The target is the RNA 2',3'-cyclic phosphodiesterase of the Patescibacteria group, possibly a single domain of it.

Target sequence: MKRIFLGIDLPHELKNKIEKLKNEYQLKNLPIKLVEPENSHIAFKFLADLTDEQIARVAETVSRAVENFKCFNVSISGCLAFPNFEHARVLALKVVSPNLNGLATKLFSRFNELDFIEPEQRPYAPHVTLGRIKDTLTLSQQQKISQLKFGAEFLVDRLQLFHSQLTADGPAYAVLKNFQLK

Starting minibinder: MKFEPGNPIYFTLEELLWDLLEDPGDDAYLEDVIEIVRAMYPDDPQRRRFVAELRRLLEERRRQ

Here is the predicted structure of the unmutated complex.
């Protein structure tokens, strides 16, 4: 079995802007495990551990869902925190695109037809995870992250099916399949 | 602890479970995340699986 998720890899230039953001706000001085640049992406769905046969069925489902879906822009903006800034445990950048949400709706509807996929019942909230906060933040630290400013756009022209393997240095992601948009 | 959902990010519980099984942090952190998830996802079937897996991890670590 292989650990699988569907998502969008970020362009190199955006990864560089995110690294600049991490340095500008000195985020590594927080009790935070930052996501490595090579692991940064926008996820649609984490599919868990799948067999090779199930992976093939997922890939076919994705191919059909995107067959006539055009390339689109996404906007990435300021910082959000789960569950909120006061009790922050995950720090992320907000992603906004009606087309991304439309594609996610189509994908999730198709995935619900597969009997080995858990249905997603919450609204899709696309984001780029910056890191996981491992201890309580001081009030000063909370104010710093709540005031974080960021702005970027990029063109989404493909999706990827990723295989995640745990290494000594954390997860390593390999692309199993690209799905080109029109 | 009492969480008031404003306009938060709603992460997939599969994403959170994935990351926590790979880098769980200490027991206090895991207990805190469990309580956050319980407060924010009261009727979600994935919540039960999430909580069960993390509590199993906590029990295993406490036996060592």

Every structure and binding effect here is computed rather than measured, and may be mistaken.

Problem: The binder's Tyr29, in helix 2, rests against target Arg89 and Lys134. What does Tyr29Leu do?

Solution: The calculation disfavors it, and the starting design remains the running best. No reliable bound arrangement emerges. A flat ring probably suits these long, positively charged side chains better than a branched aliphatic group does.

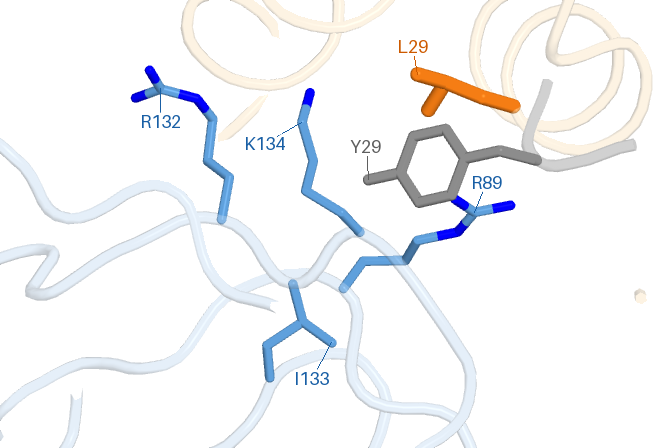
Tyr29Leu beside target Arg89, Arg132, Ile133 and Lys134, with the old side chain gray, the new one orange and target residues blue. Here and below, any dashes link polar atoms that lie close in one sampled model; the text counts only contacts that most of the models share.

Problem: Phe11, in the binder's opening loop, touches target Phe82, Val90 and His127. How does Phe11Ile fare?

Solution: It ranks better and becomes the running best. Ile11 keeps Phe82 and His127 but loses Val90, while binder Leu21 reaches target Arg3. The contacts do not explain the gain, though a compact hydrophobe may fit here more easily.

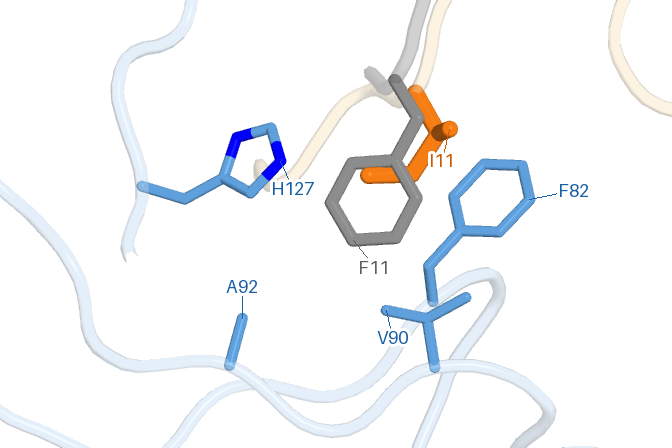
Phe11Ile with target Phe82, Val90, Ala92 and His127.

Problem: In the same binder loop, Asn7 grazes target Ala81 and Asn84, and Ile9 lies against Leu80, Ala81 and Phe82. What comes of Asn7Asp with Ile9Phe?

Solution: The pair is predicted to improve binding, and both swaps carry forward. Phe9 keeps the old partners, adds target Ala92 and His127, and makes a backbone-to-backbone hydrogen bond with Pro83. Asp7 only brushes Pro83 and Asn84. Fuller occupation of a largely nonpolar patch is a plausible reason, but neither swap is tested alone.

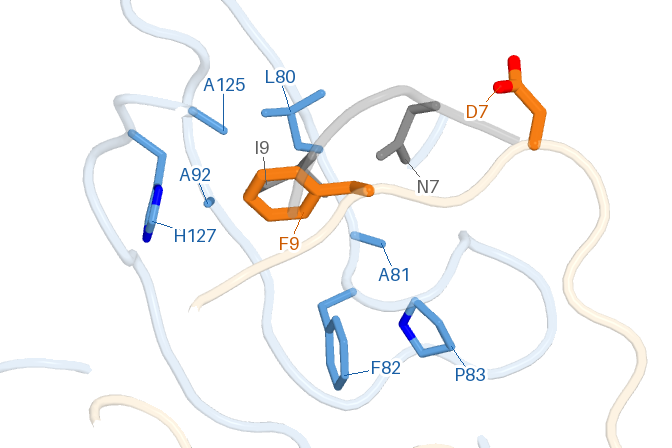
Ile9Phe and Asn7Asp, with target Leu80, Ala81, Phe82, Pro83, Ala92 and His127.

Problem: Binder Phe9 now covers that patch, while Glu15, in helix 1, touches target Phe46 and hydrogen-bonds to His127 and Thr129. What about Phe9Lys with Glu15Gln?

Solution: This ranks far worse and is dropped. The binder shifts, Lys9 finds no lasting partner, and Gln15 hardly reaches His127. Burying a charge among nonpolar groups is costly, and an amide accepts hydrogen bonds less strongly than a carboxylate, so either swap could be responsible.

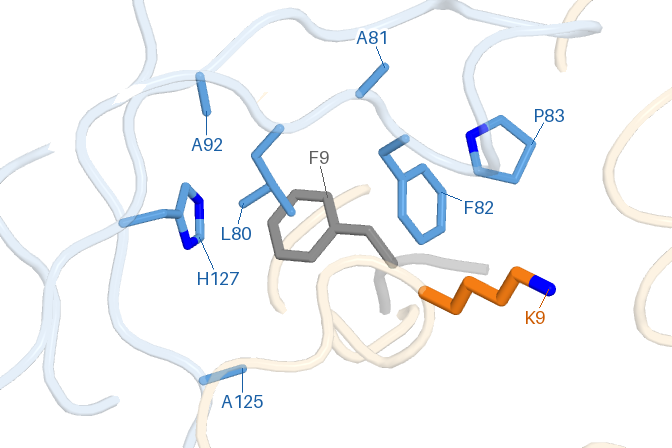
Phe9Lys with target Leu80, Ala81, Phe82, Pro83, Ala92 and His127.

Problem: The binder's loop residue Thr12 skims target Phe46 and Glu120, and Leu16, in helix 1, sits on Phe82. Where do Thr12Ser and Leu16Tyr lead?

Solution: The calculation favors them, giving a new running best. Ser12 settles against Phe46, and Tyr16 lies against target Val90 and Arg132. Binder Ile11 regains Val90, although Glu15 gives up its hydrogen bond to His127. Tyrosine may suit a spot between a hydrophobe and an arginine, but the credit belongs to the pair.

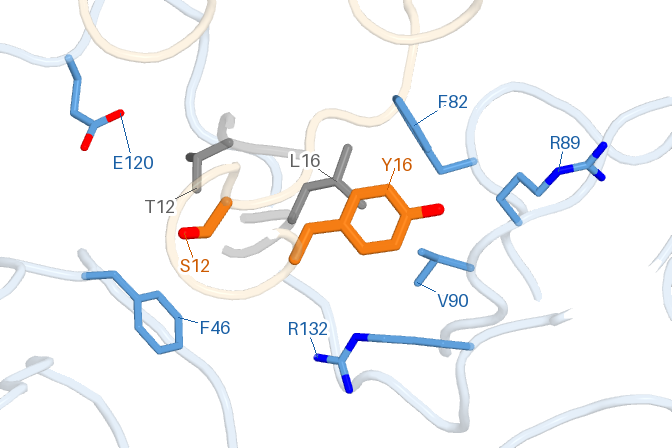
Leu16Tyr and Thr12Ser, with target Phe46, Phe82, Val90, Glu120 and Arg132.

Problem: Binder Ile36, in helix 2, meets target Phe82, Pro83 and Arg89, and Pro42, in the following loop, meets Arg122. What is the effect of Ile36Tyr with Pro42Thr?

Solution: They are predicted to impair binding greatly, so neither stays. Tyr36 loses Arg89, Thr42 holds no steady contact, and binder Tyr16 leaves Val90 and Arg132. The bulky ring may disturb neighboring packing, or the loop may need proline's stiffness.

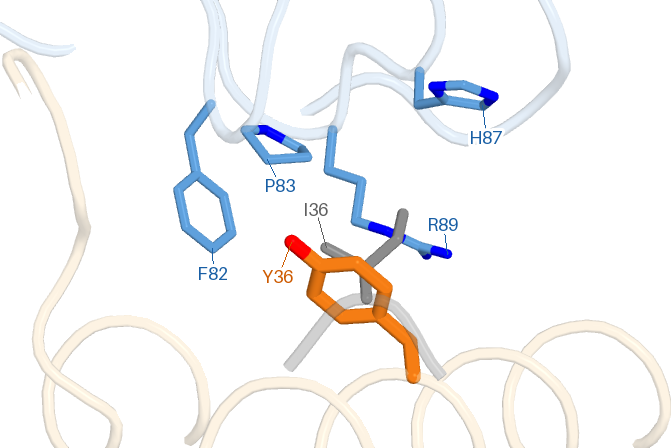
Ile36Tyr with target Phe82, Pro83, His87 and Arg89.

Problem: Pro5, in the binder's opening loop, has no lasting contact with the target. Does Pro5Ile change anything?

Solution: The ranking is essentially unchanged, and the running best keeps proline. Ile5 also stays clear of the target, which probably explains the indifference.

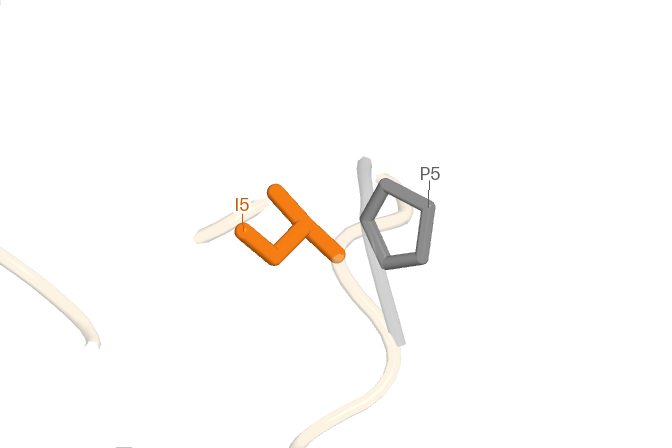
Pro5Ile, with no target residue near enough to draw.

Problem: Met40, in the binder's helix 2, leans on target Phe82 and Pro83. How does Met40Val compare?

Solution: It ranks about level and is not adopted. The shorter valine only just reaches those residues, which suggests that close packing from this position contributes little.

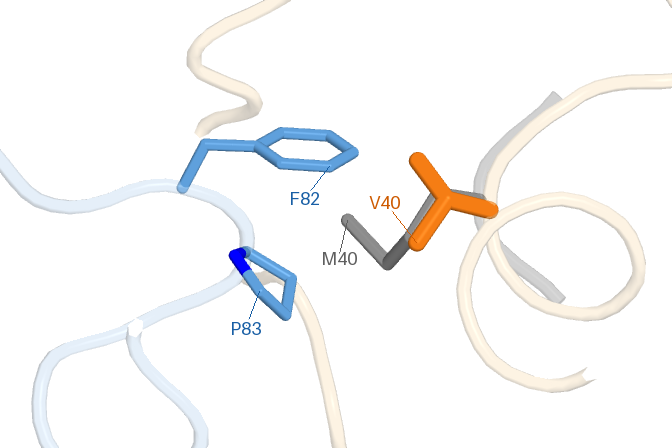
Met40Val with target Phe82 and Pro83.

Problem: Binder Ile11 touches target Phe82 and Val90. Binder Tyr29, still against Arg89 and Lys134, now also hydrogen-bonds to the backbone of Ile133. What happens with Ile11Val and Tyr29Phe?

Solution: Predicted binding is impaired, and the running best stands. Val11 keeps both partners. Phe29 lies against Arg89, Ile133 and Lys134, but has no hydroxyl for the hydrogen bond. Farther off, binder Arg49 loses its salt bridge to target Glu118. The missing polar group or the slimmer side chain at position 11 could account for the decline.

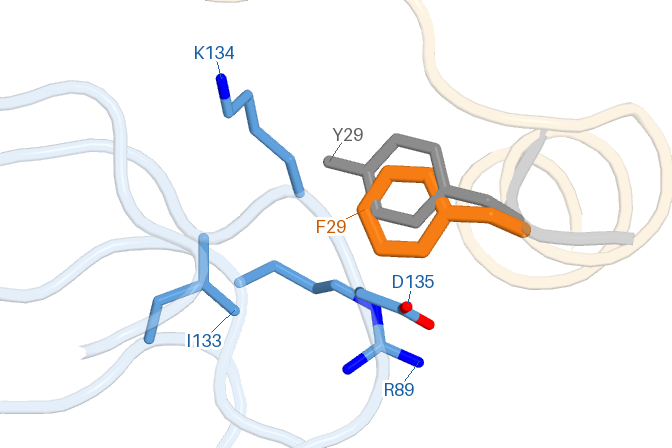
Tyr29Phe with target Arg89, Ile133, Lys134 and Asp135.

Problem: Binder Tyr16 contacts target Val90 and Arg132, and Tyr29 contacts Arg89, Ile133 and Lys134. What does this round's pair, Tyr16Val and Tyr29Pro, do?

Solution: It is strongly disfavored by the calculation and is discarded. Val16 touches Phe82 instead, and Pro29 scarcely meets Arg89. Both rings are gone from the target's basic side chains, and proline may also distort helix 2.

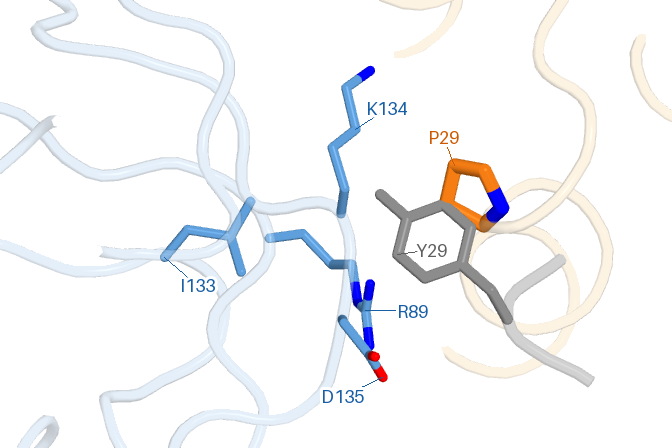
Tyr29Pro with target Arg89, Ile133, Lys134 and Asp135.

Problem: In the running best, Glu15 lies against target Phe46 and forms a salt bridge with Arg132. How does Glu15Tyr fare?

Solution: The design ranks far worse, so glutamate stays. Tyr15 retains Phe46 but loses Arg132. With this swap isolated, the likely lesson is that the position needs a negative charge, which also fits the earlier round with glutamine.

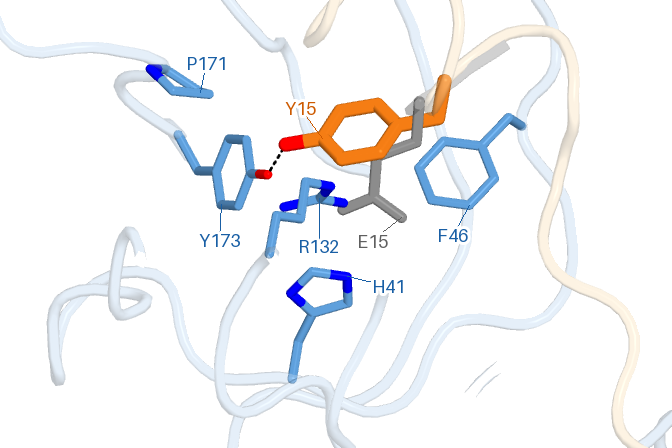
Glu15Tyr with target His41, Phe46, Arg132, Pro171 and Tyr173.

Problem: Binder Glu15 pairs with target Arg132, and Asp23, in the loop after helix 1, has a backbone hydrogen bond with target Lys134. What follows from Glu15Val with Asp23Glu?

Solution: A large impairment of binding is predicted, and both are rejected. The binder cannot be placed with confidence, so there are no new contacts to read. Losing the charge at position 15 is again a plausible cause, though the longer Glu23 may contribute.

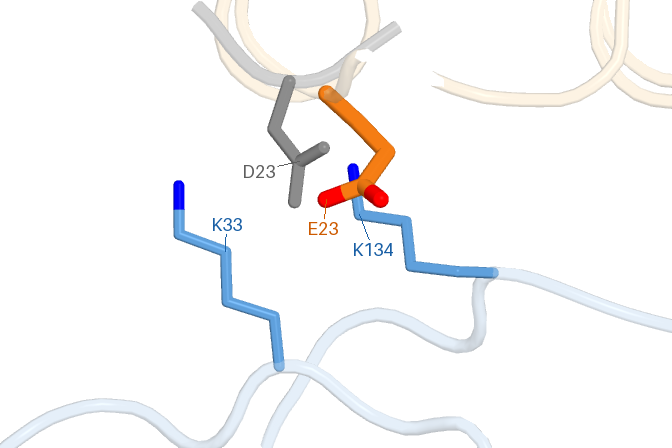
Asp23Glu laid onto the earlier design's pose, with target Lys33 and Lys134.

Problem: In the binder's helix 1, Asp19 forms salt bridges with target Lys33, Arg132 and Lys134, while Glu22 touches Leu166. What about Asp19Asn with Glu22Met?

Solution: The calculation heavily disfavors the pair, leaving the running best in place. The bound arrangement is again uncertain. Asparagine keeps aspartate's shape without its charge, so it probably suits this basic cluster poorly, but the effect of Met22 cannot be separated out.

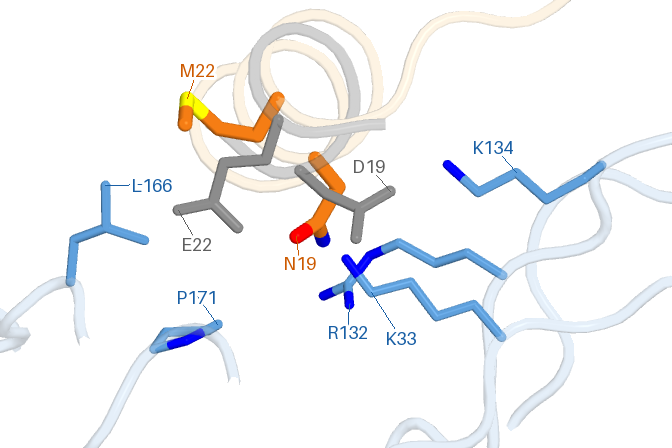
Glu22Met and Asp19Asn laid onto the earlier design's pose, with target Lys33, Arg132, Lys134, Leu166 and Pro171.

Problem: Phe3, near the binder's N-terminus, rests on target Pro83 and His87. What does Phe3Tyr bring?

Solution: The calculation shows no real preference, and phenylalanine is retained. Tyr3 meets the same residues, so the ring seems to make the contact and the hydroxyl to add little.

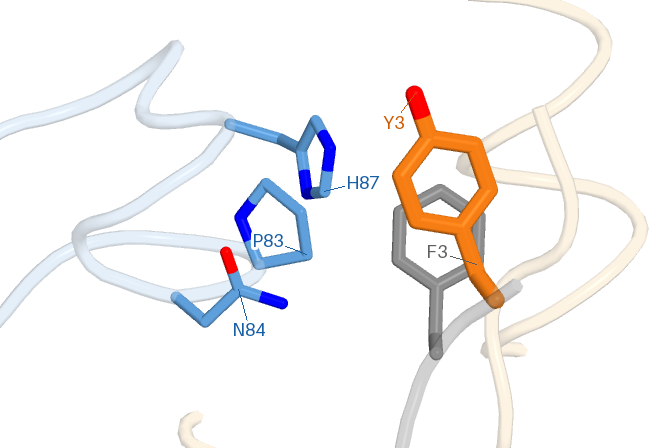
Phe3Tyr with target Pro83, Asn84 and His87.

Problem: Binder Phe9 contacts target Leu80, Ala81, Phe82, Ala92 and His127, while Tyr29 lies along Arg89 and Lys134 and bonds to Ile133. How do Phe9Met and Tyr29Trp compare?

Solution: They rank about the same as the running best, which is kept. Met9 reaches the same partners as the ring did. Trp29 lacks the hydrogen bond but spreads over Arg89, Ile133, Lys134 and Asp135. Unless the swaps offset each other, a long hydrophobe seems sufficient at position 9, and a broader ring may compensate for the lost bond at 29.

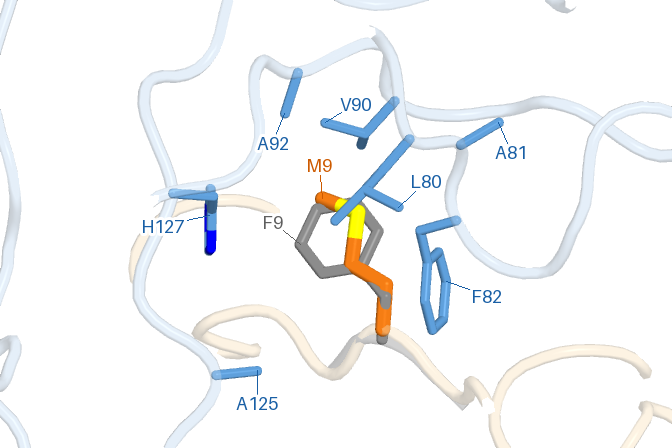
Phe9Met with target Leu80, Ala81, Phe82, Val90, Ala92 and His127.

The best design overall comes from round five and carries Asn7Asp, Ile9Phe, Phe11Ile, Thr12Ser and Leu16Tyr. It ranks far better than the start, and its interface is predicted with confidence.

Final sequence: MKFEPGDPFYISLEEYLWDLLEDPGDDAYLEDVIEIVRAMYPDDPQRRRFVAELRRLLEERRRQ

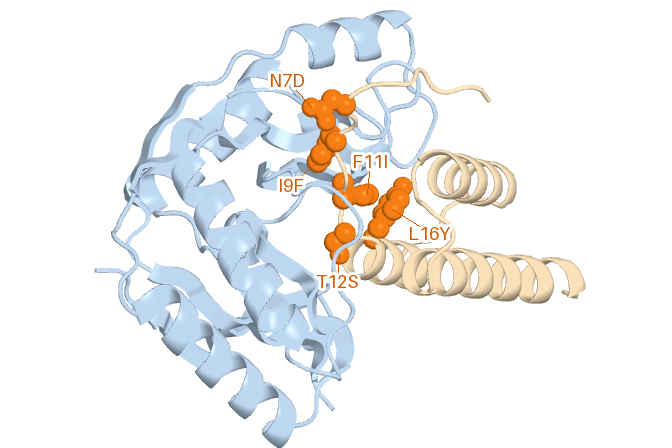
The whole final complex, with the target pale blue, the binder pale orange and side chains that differ from the start as orange spheres.

What does this target want from a binder? The predictions favor nonpolar cover for the target's patch around Leu80, Phe82 and Val90: phenylalanine or perhaps methionine at binder position 9, isoleucine in preference to phenylalanine at 11, and Ile36 alongside. They favor acids facing the target's Lys33, Arg132 and Lys134, with the clearest evidence for binder Glu15 and support from a paired swap for Asp19. They also favor large rings against basic side chains: binder Tyr16, introduced with Ser12, by target Arg132, and tyrosine or possibly tryptophan at 29 by target Arg89 and Lys134.

Binder positions 3, 5 and 40 tolerate the swaps tried. The calculations argue against removing the charge at 15 or putting leucine at 29. With less certainty, because the swaps came in pairs, they also warn against lysine at 9, neutralizing 19, small residues at 16 and 29, and combining a bulky ring at 36 with the loss of Pro42.